Student: The target is an archaeal alpha-ribazole-phosphate phosphatase: MKLSDINSQDLKKDQPKELEGDIDHNIIEILEEEGITVDMLVDTALELYAPHPGLETREIAEERFRRELYIAISDANLCLLIYSGILLEREGEKGKLPNISRSSYEMDLTFIIADEVIGMSIAKYISGDKGIFEFVRFDKQKPGILSKLGPFMDDVIGGLIGGVSANMYTRGMAEAAENERKPKKNLNNSGAIAG

The starting design is a 91-residue minibinder: SEIDFDQVYSDLLDIAEDHKSPKLEKLVRVAKFFAGDSVRVAALLVYNALDDYKDNPDVAKVLKEILKFLIEEADDDELEDIKYMKEVFNN

Folding the sequences together gives this model.
């Protein structure tokens, strides 16, 4: 199954209607041009997965993370924030960042905070303060591809998977609480509905 | 009753400088840019630093004092977010 088809069909907001699902400049395809697939996003995010009510297994968490990811990237504004980091990274690789030398880009990431601003903004845009909390956790551990990315992409991807992970936990726990209130009998006959 | 957020950020930057932690320095500077007077963001910075400096008694004492003040001033929604934060940093 193509990820772009899922993206175009499953995720809608109060935005202009999606055309025939053929977007010439799709964020999934752009990330793939940067060497980043959806599977890599999922695998990186789930390295820090922690079991919670509603997310008791990695398989359940993976399914929910994918769903929340596609919901998030259906928002064109988020895609533009991601793309801004992609463009900055490309220009950094060419030595064309304003007021930053190539060697400073390549060697000393610590005085540049614009990348963290972008990453934190992405996480907050997706899921508010809980997204920021996850972003900081990913930024500290740098699991999976995060340890291999340049300074802008590392923060952009950390912000994306952080924001999405927060929604995964929030929605998973909310659904677990809702399911516990339902009288779905799961093999306890002690009350004997004669059934 | 009143949190001096400038002092909180200054204390965190002092810790970052004293322990040569450019990562903490960047995080504090970014949070100061975004948050200003945010109990949530200040608590996040403290938990992040505690994860690294828990075994340094002098640093841990400062961080725990800051966290105590933040929790005392937090409203119910902020406390819920701080609780979430504690869970994710402990895992």
């Amino acid at each position: 199954m193509k990820l772009s088809d899922i993206n175009s069909q499953d995720l809608k907001k109060d935005q202009p209607k999606e055309l025939e699902g053929d977007i010439d400049h799709n964020i999934i395809e752009i990330l793939e041009e940067e060497g980043i697939t959806v599977d890599m996003l999922v695998d990186t995010a789930l390295e820090l997965y922690a079991p919670h009510p509603g997310l008791e297994t990695r398989e359940i968490a993976e399914e929910r993370f994918r769903r929340e990811l596609y919901i998030a990237i259906s928002d064109a504004n988020l895609c533009l924030l991601i793309y801004s980091g992609i463009l900055l990274e490309r220009e950094g690789e060419k030595g064309k960042l304003p007021n930053i030398s190539r060697s400073s880009y390549e060697m000393d990431l610590t005085f540049i905070i614009a990348d963290e601003v972008i990453g934190m903004s992405i996480a907050k845009y997706i899921s508010g303060d809980k997204g920021i909390f996850e972003f900081v956790r990913f930024d500290k551990q740098k699991p999976g591809i995060l340890s291999k990315l340049g300074p802008f992409m590392d923060d952009v991807i950390g912000g994306l998977i952080g924001g999405v992970s927060a929604n995964m936990y929030t929605r998973g726990m909310a659904e677990a609480a809702e399911n516990e209130r339902k009288p779905k009998k799961n093999l306890n006959n002690s009350g004997a509905i004669a059934g | 009753s009143e949190i001096d957020f400038d002092q909180v950020y200054s204390d965190l930057l002092d810790i970052a400088e004293d322990h040569k932690s450019p990562k903490l320095e960047k995080l504090v500077r970014v949070a100061k840019f975004f948050a200003g007077d945010s109990v949530r963001v200040a608590a996040l910075l403290v938990y992040n630093a505690l994860d690294d400096y828990k075994d340094n008694p002098d640093v841990a004492k400062v961080l725990k004092e800051i966290l105590k003040f933040l929790i005392e001033e937090a409203d119910d929604d902020e406390l819920e977010d701080i609780k979430y934060m504690k869970e994710v940093f402990n895992n």

Where do they meet?

Tutor: Binder helix 2 lies along the target's I113, E116, V117 and M120. Helices 3 and 5 cover target F133 and V136, flanked by the charged D129, K130 and K140. All structures and binding effects here are computed predictions, not laboratory measurements.

Student: Each candidate mutates the binder and is compared with the reference, the best design so far. What does K26→Q + F34→H do?

Tutor: Predicted affinity holds steady, so neither is kept. Q26 gives up salt bridges to target D115 and E116, while H34 gains hydrogen bonds to V117 and S121. These changes may offset each other.

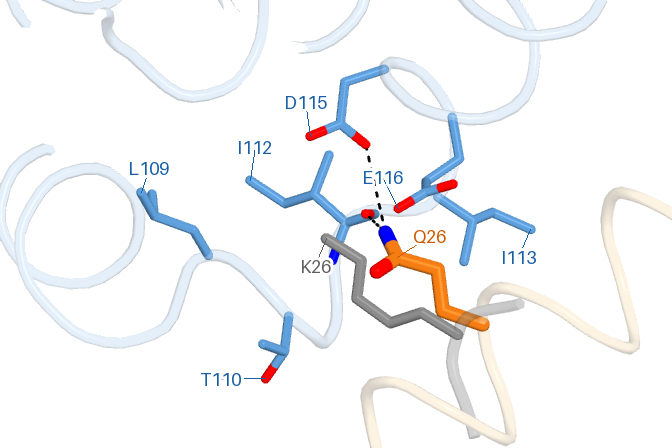
K26→Q beside target I112, D115 and E116, with the old side chain gray, the new one orange and target residues blue. Here and below, any dashes link polar atoms that lie close in one sampled model; the text counts only contacts that most of the models share.

Student: And N48→Q, in helix 3?

Tutor: The modelled interaction gets weaker. N48 touches target V136 and makes a backbone hydrogen bond with K140. The longer glutamine loses both, merely resting against K140.

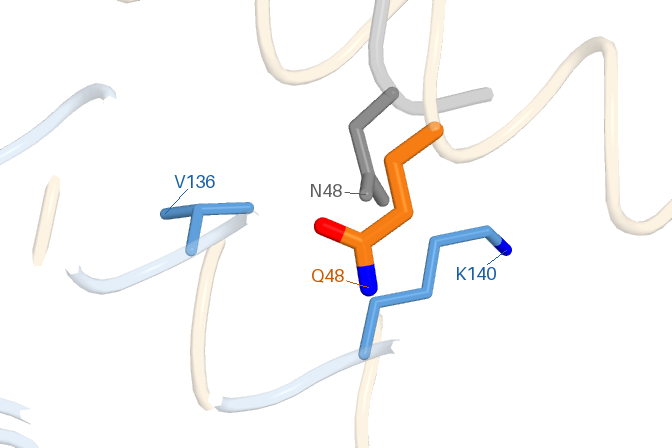
N48→Q with target V136 and K140.

Student: What about K23→R + L44→F?

Tutor: The pair is predicted to impair binding. R23 keeps the salt bridge to target D139 but packs less closely. F44 retains target F133 and V136 but loses I132. Either mutation could be responsible.

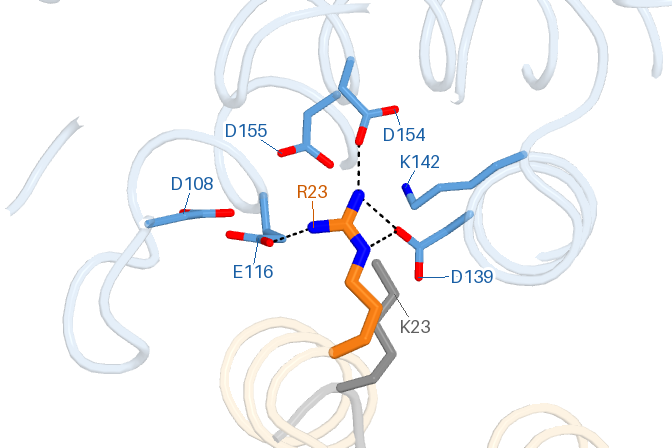
K23→R with target D139 and K142.

Student: D81→V, in helix 5?

Tutor: Predicted affinity barely moves, so the reference stays. Valine loses the salt bridge to target K130 and contact with F133. Binder E80 pairs with K130 instead, perhaps compensating.

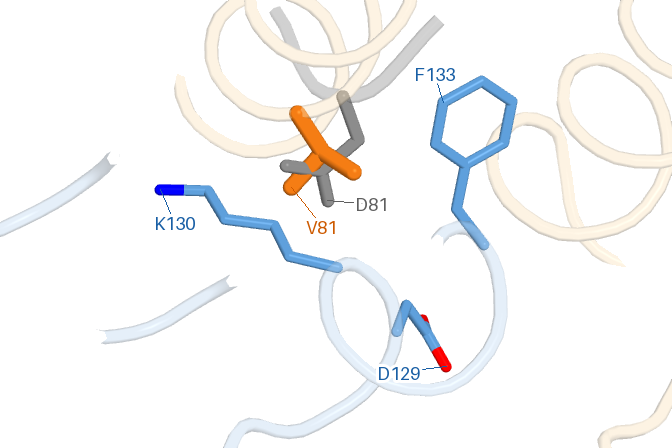
D81→V with target K130 and F133.

Student: How does V30→R fare?

Tutor: Predicted affinity falls sharply. V30 nestles among target I113, E116, V117 and M120, and a long, charged side chain probably cannot fit that mostly nonpolar patch. The complex has no reliable placement, so the new contacts are unknown.

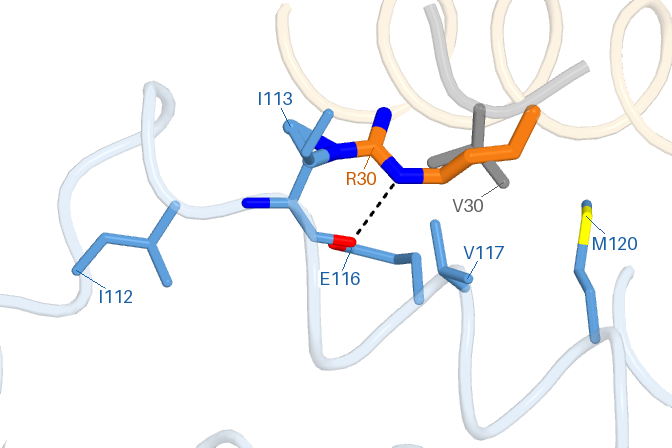
V30→R with target I113, E116, V117 and M120.

Student: And N48→S?

Tutor: This is predicted to impair binding. Serine hardly reaches target V136 or K140. Since the longer glutamine also does worse, asparagine's length seems to suit this spot.

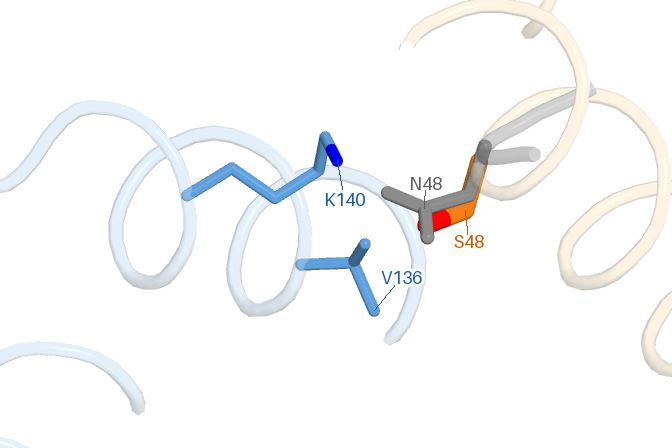
N48→S with target V136 and K140.

Student: What happens with K26→F?

Tutor: The modelled interaction weakens. The ring lies against target T110, F111 and I113, but loses the salt bridges and the hydrogen bond to I112's backbone. Glutamine kept that bond, which hints that a donor matters here.

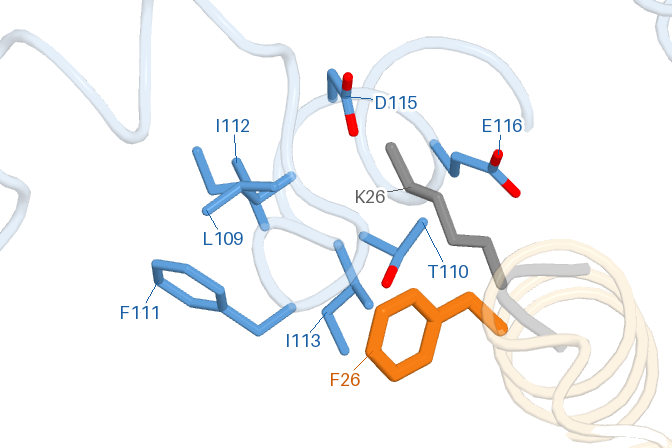
K26→F with target F111, I112, D115 and E116.

Student: P22→H + L27→T?

Tutor: Predicted affinity rises, and this becomes the reference. H22 touches target T110, as proline did. T27 keeps leucine's contact with target V136 and adds a hydrogen bond to E116. That is a plausible cause, though the mutations come together.

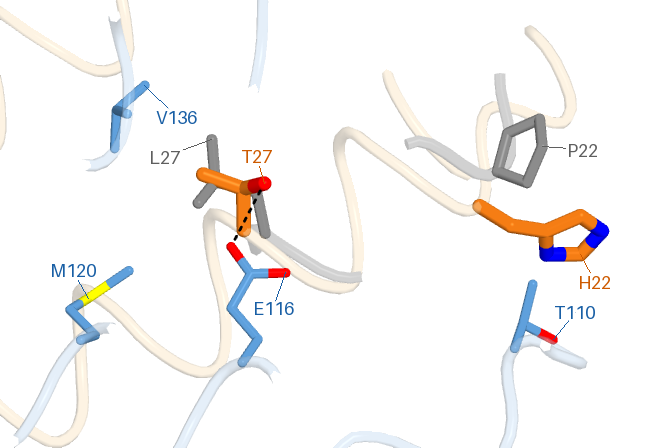
L27→T + P22→H with target T110, E116 and V136.

Student: What about S38→D, in the loop after helix 2?

Tutor: The modelled interaction gets much weaker. Serine hydrogen-bonds to target D129, whereas aspartate puts a negative charge beside it, so repulsion is likely. Binder T27's hydrogen bond and V41's contact with D129 also disappear.

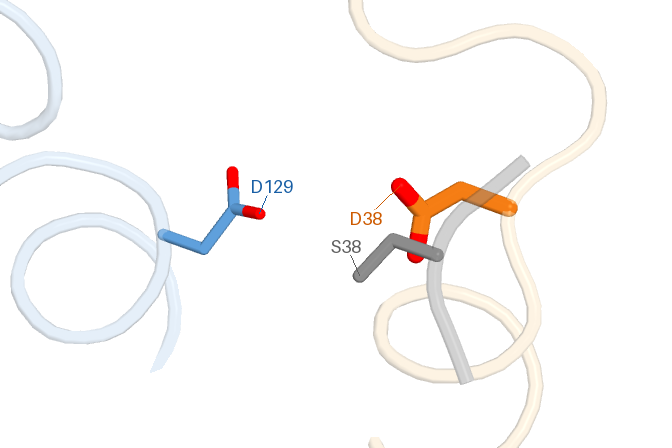
S38→D with target D129.

Student: And A35→L + V88→L?

Tutor: Predicted affinity is about level, so both are dropped. L35 reaches target M120 and I132, and L88 adds E134 and Y169 to its R137 contact. However, binder T27, V30 and A31 lose contacts, possibly cancelling the gain.

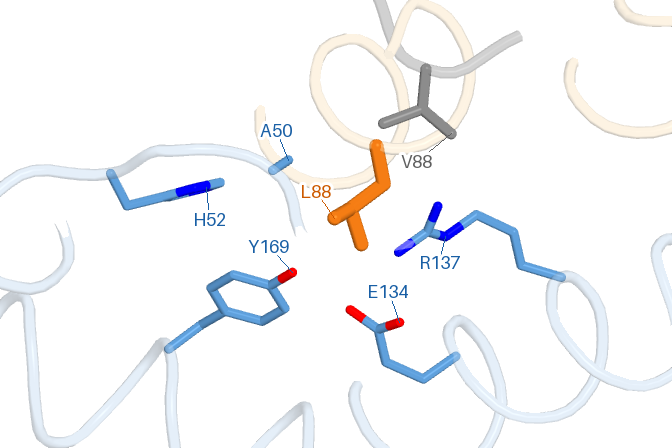
V88→L with target E134, R137 and Y169.

Student: H22→A?

Tutor: The modelled interaction is essentially unchanged, and H22 stays. Alanine still touches target T110. The ring appears dispensable, which points toward T27 as the source of the earlier gain.

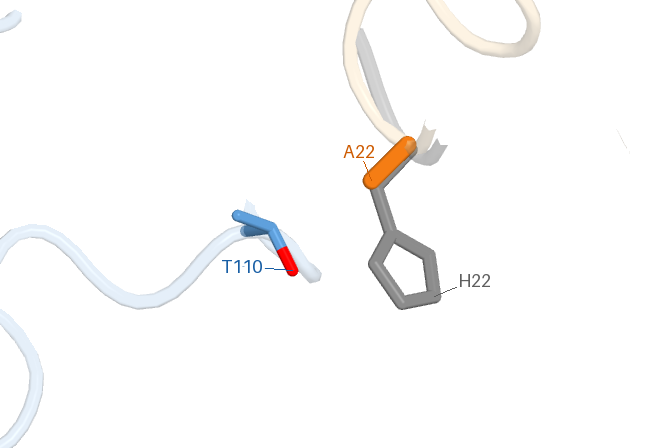
H22→A with target T110.

Student: What does F34→L do?

Tutor: It is predicted to improve binding and is carried forward. Leucine keeps target M120 and a backbone hydrogen bond with K124, but loses V117 and S121. The contacts do not explain the gain.

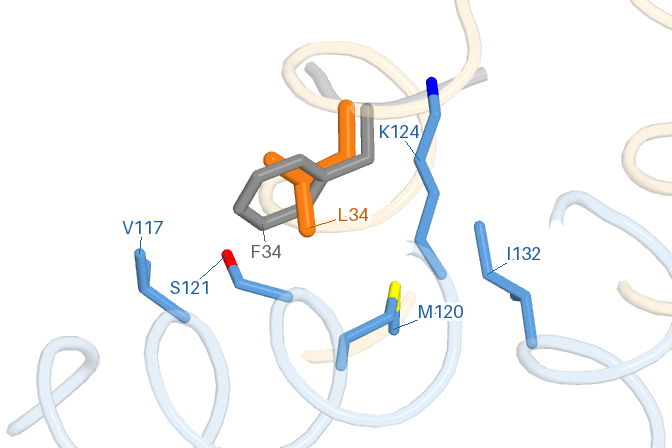
F34→L with target V117, M120, S121 and K124.

Student: And R40→S?

Tutor: Predicted affinity rises, giving a new reference. By now R40 sits against target K130, positive beside positive. Serine touches D129 instead, the binder shifts, and its E80 and D81 form salt bridges with K130. Relieving repulsion probably helps, despite some lost contacts, including S38's hydrogen bond.

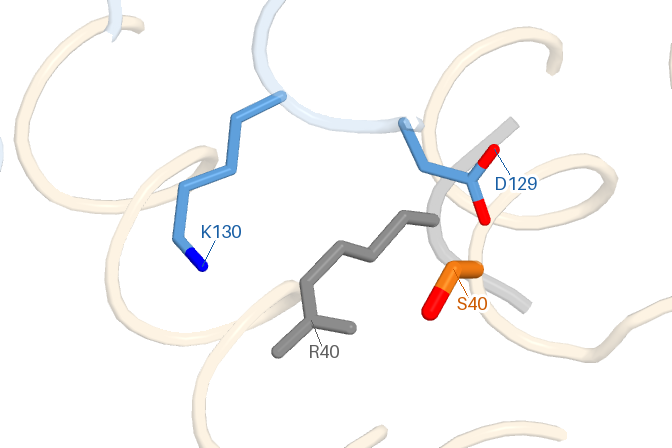
R40→S with target D129 and K130.

Student: What about L34→F on this reference?

Tutor: Predicted affinity hardly changes, so leucine stays. Both residues touch target M120 and S121; phenylalanine adds K124, while binder T27 loses its hydrogen bond. Leucine's earlier advantage may depend on the surrounding design.

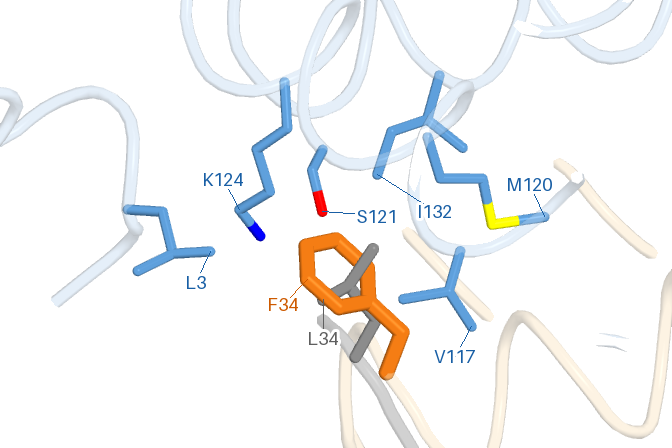
L34→F with target M120, S121 and K124.

Student: S21→D + V30→T + F89→H?

Tutor: The modelled interaction gets stronger, and all three are kept. Position 21 has no lasting target contact either way. T30, similar to valine in shape, retains target E116, V117 and M120. H89 reaches target R137, which binder V88 releases, and binder K26 gains a hydrogen bond to L109's backbone. No single mutation can take the credit.

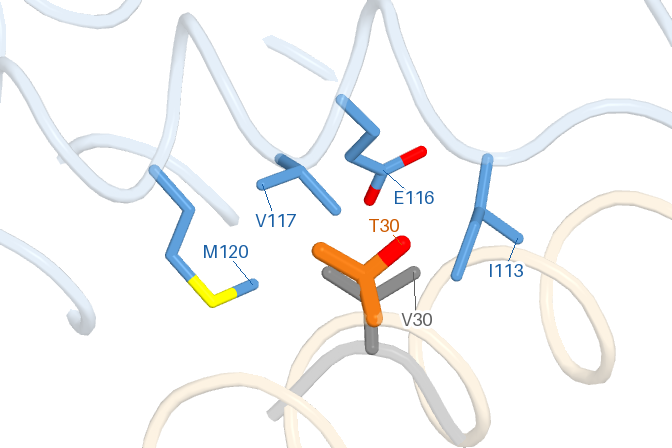
V30→T with target E116, V117 and M120.

Student: And K23→E + D52→Q + V88→Q?

Tutor: Predicted affinity falls steeply. E23 loses a faint contact with target D139, and Q88 trades target Y169 for a hydrogen bond to the target's H52. Binder Q52 loses the salt bridge to K140, and binder D51's bridge and N48's hydrogen bond to it also go. That collapse may matter most, but it is not isolated.

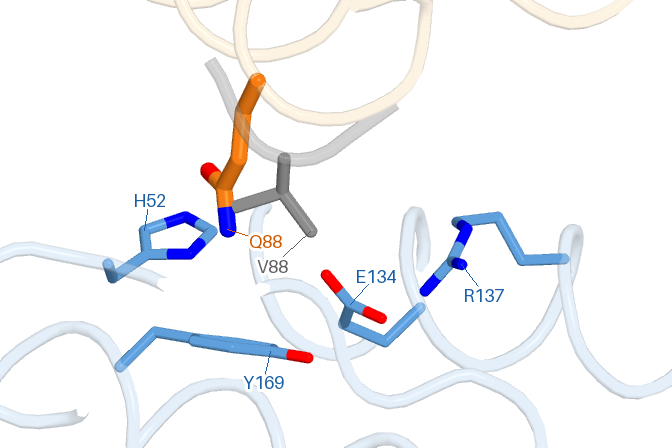
V88→Q with target H52 and Y169.

Student: D77→E + D81→M?

Tutor: The modelled interaction stays much the same, so neither is kept. Position 77 remains off the interface. M81 lies against target D129, K130 and F133, losing a salt bridge but also a like-charge pairing. Binder S38 and S40 lose hydrogen bonds to D129, so the effects may balance.

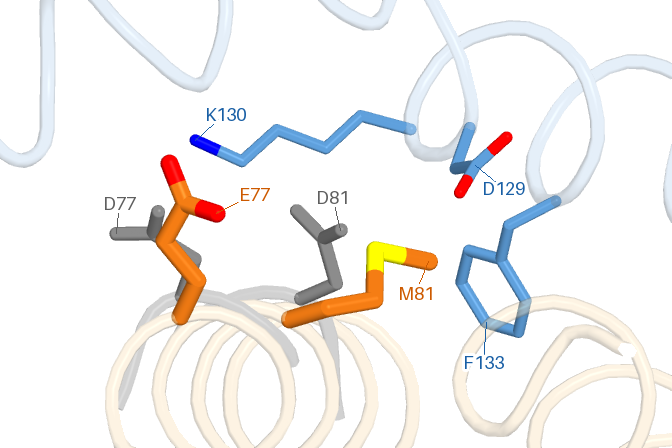
D81→M + D77→E with target D129, K130 and F133.

Student: Which design is best overall?

Tutor: The one carrying S21→D + P22→H + L27→T + V30→T + F34→L + R40→S + F89→H. Its predicted affinity is far above the start's, and its interface is modelled with confidence: SEIDFDQVYSDLLDIAEDHKDHKLEKTVRTAKFLAGDSVSVAALLVYNALDDYKDNPDVAKVLKEILKFLIEEADDDELEDIKYMKEVHNN

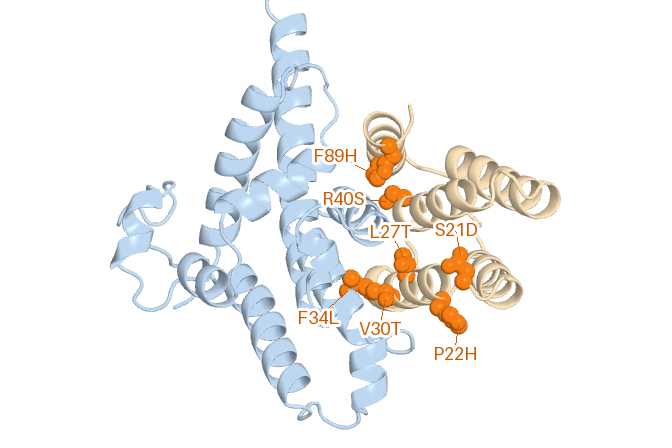
The final complex, target pale blue and binder pale orange, with side chains that differ from the start as orange spheres.

Student: So what does this target want from a binder?

Tutor: On helix 2, the predictions favor a compact residue at 30 against target V117 and M120, with leucine or phenylalanine at 34. They favor hydrogen-bond donors, K26 and T27, facing the target's I112 backbone and E116, and small hydroxyl side chains at 38 and 40 beside D129.

Binder L44, Y84 and M85 cover target F133, although the last two are never varied. Around target K140, the predictions favor asparagine at 48 and probably aspartates at 51 and 52. Positions 22 and 81 appear tolerant.

They disfavor arginine at 30 or 40, an aromatic ring at 26, a negative charge at 38, and a longer or shorter side chain at 48.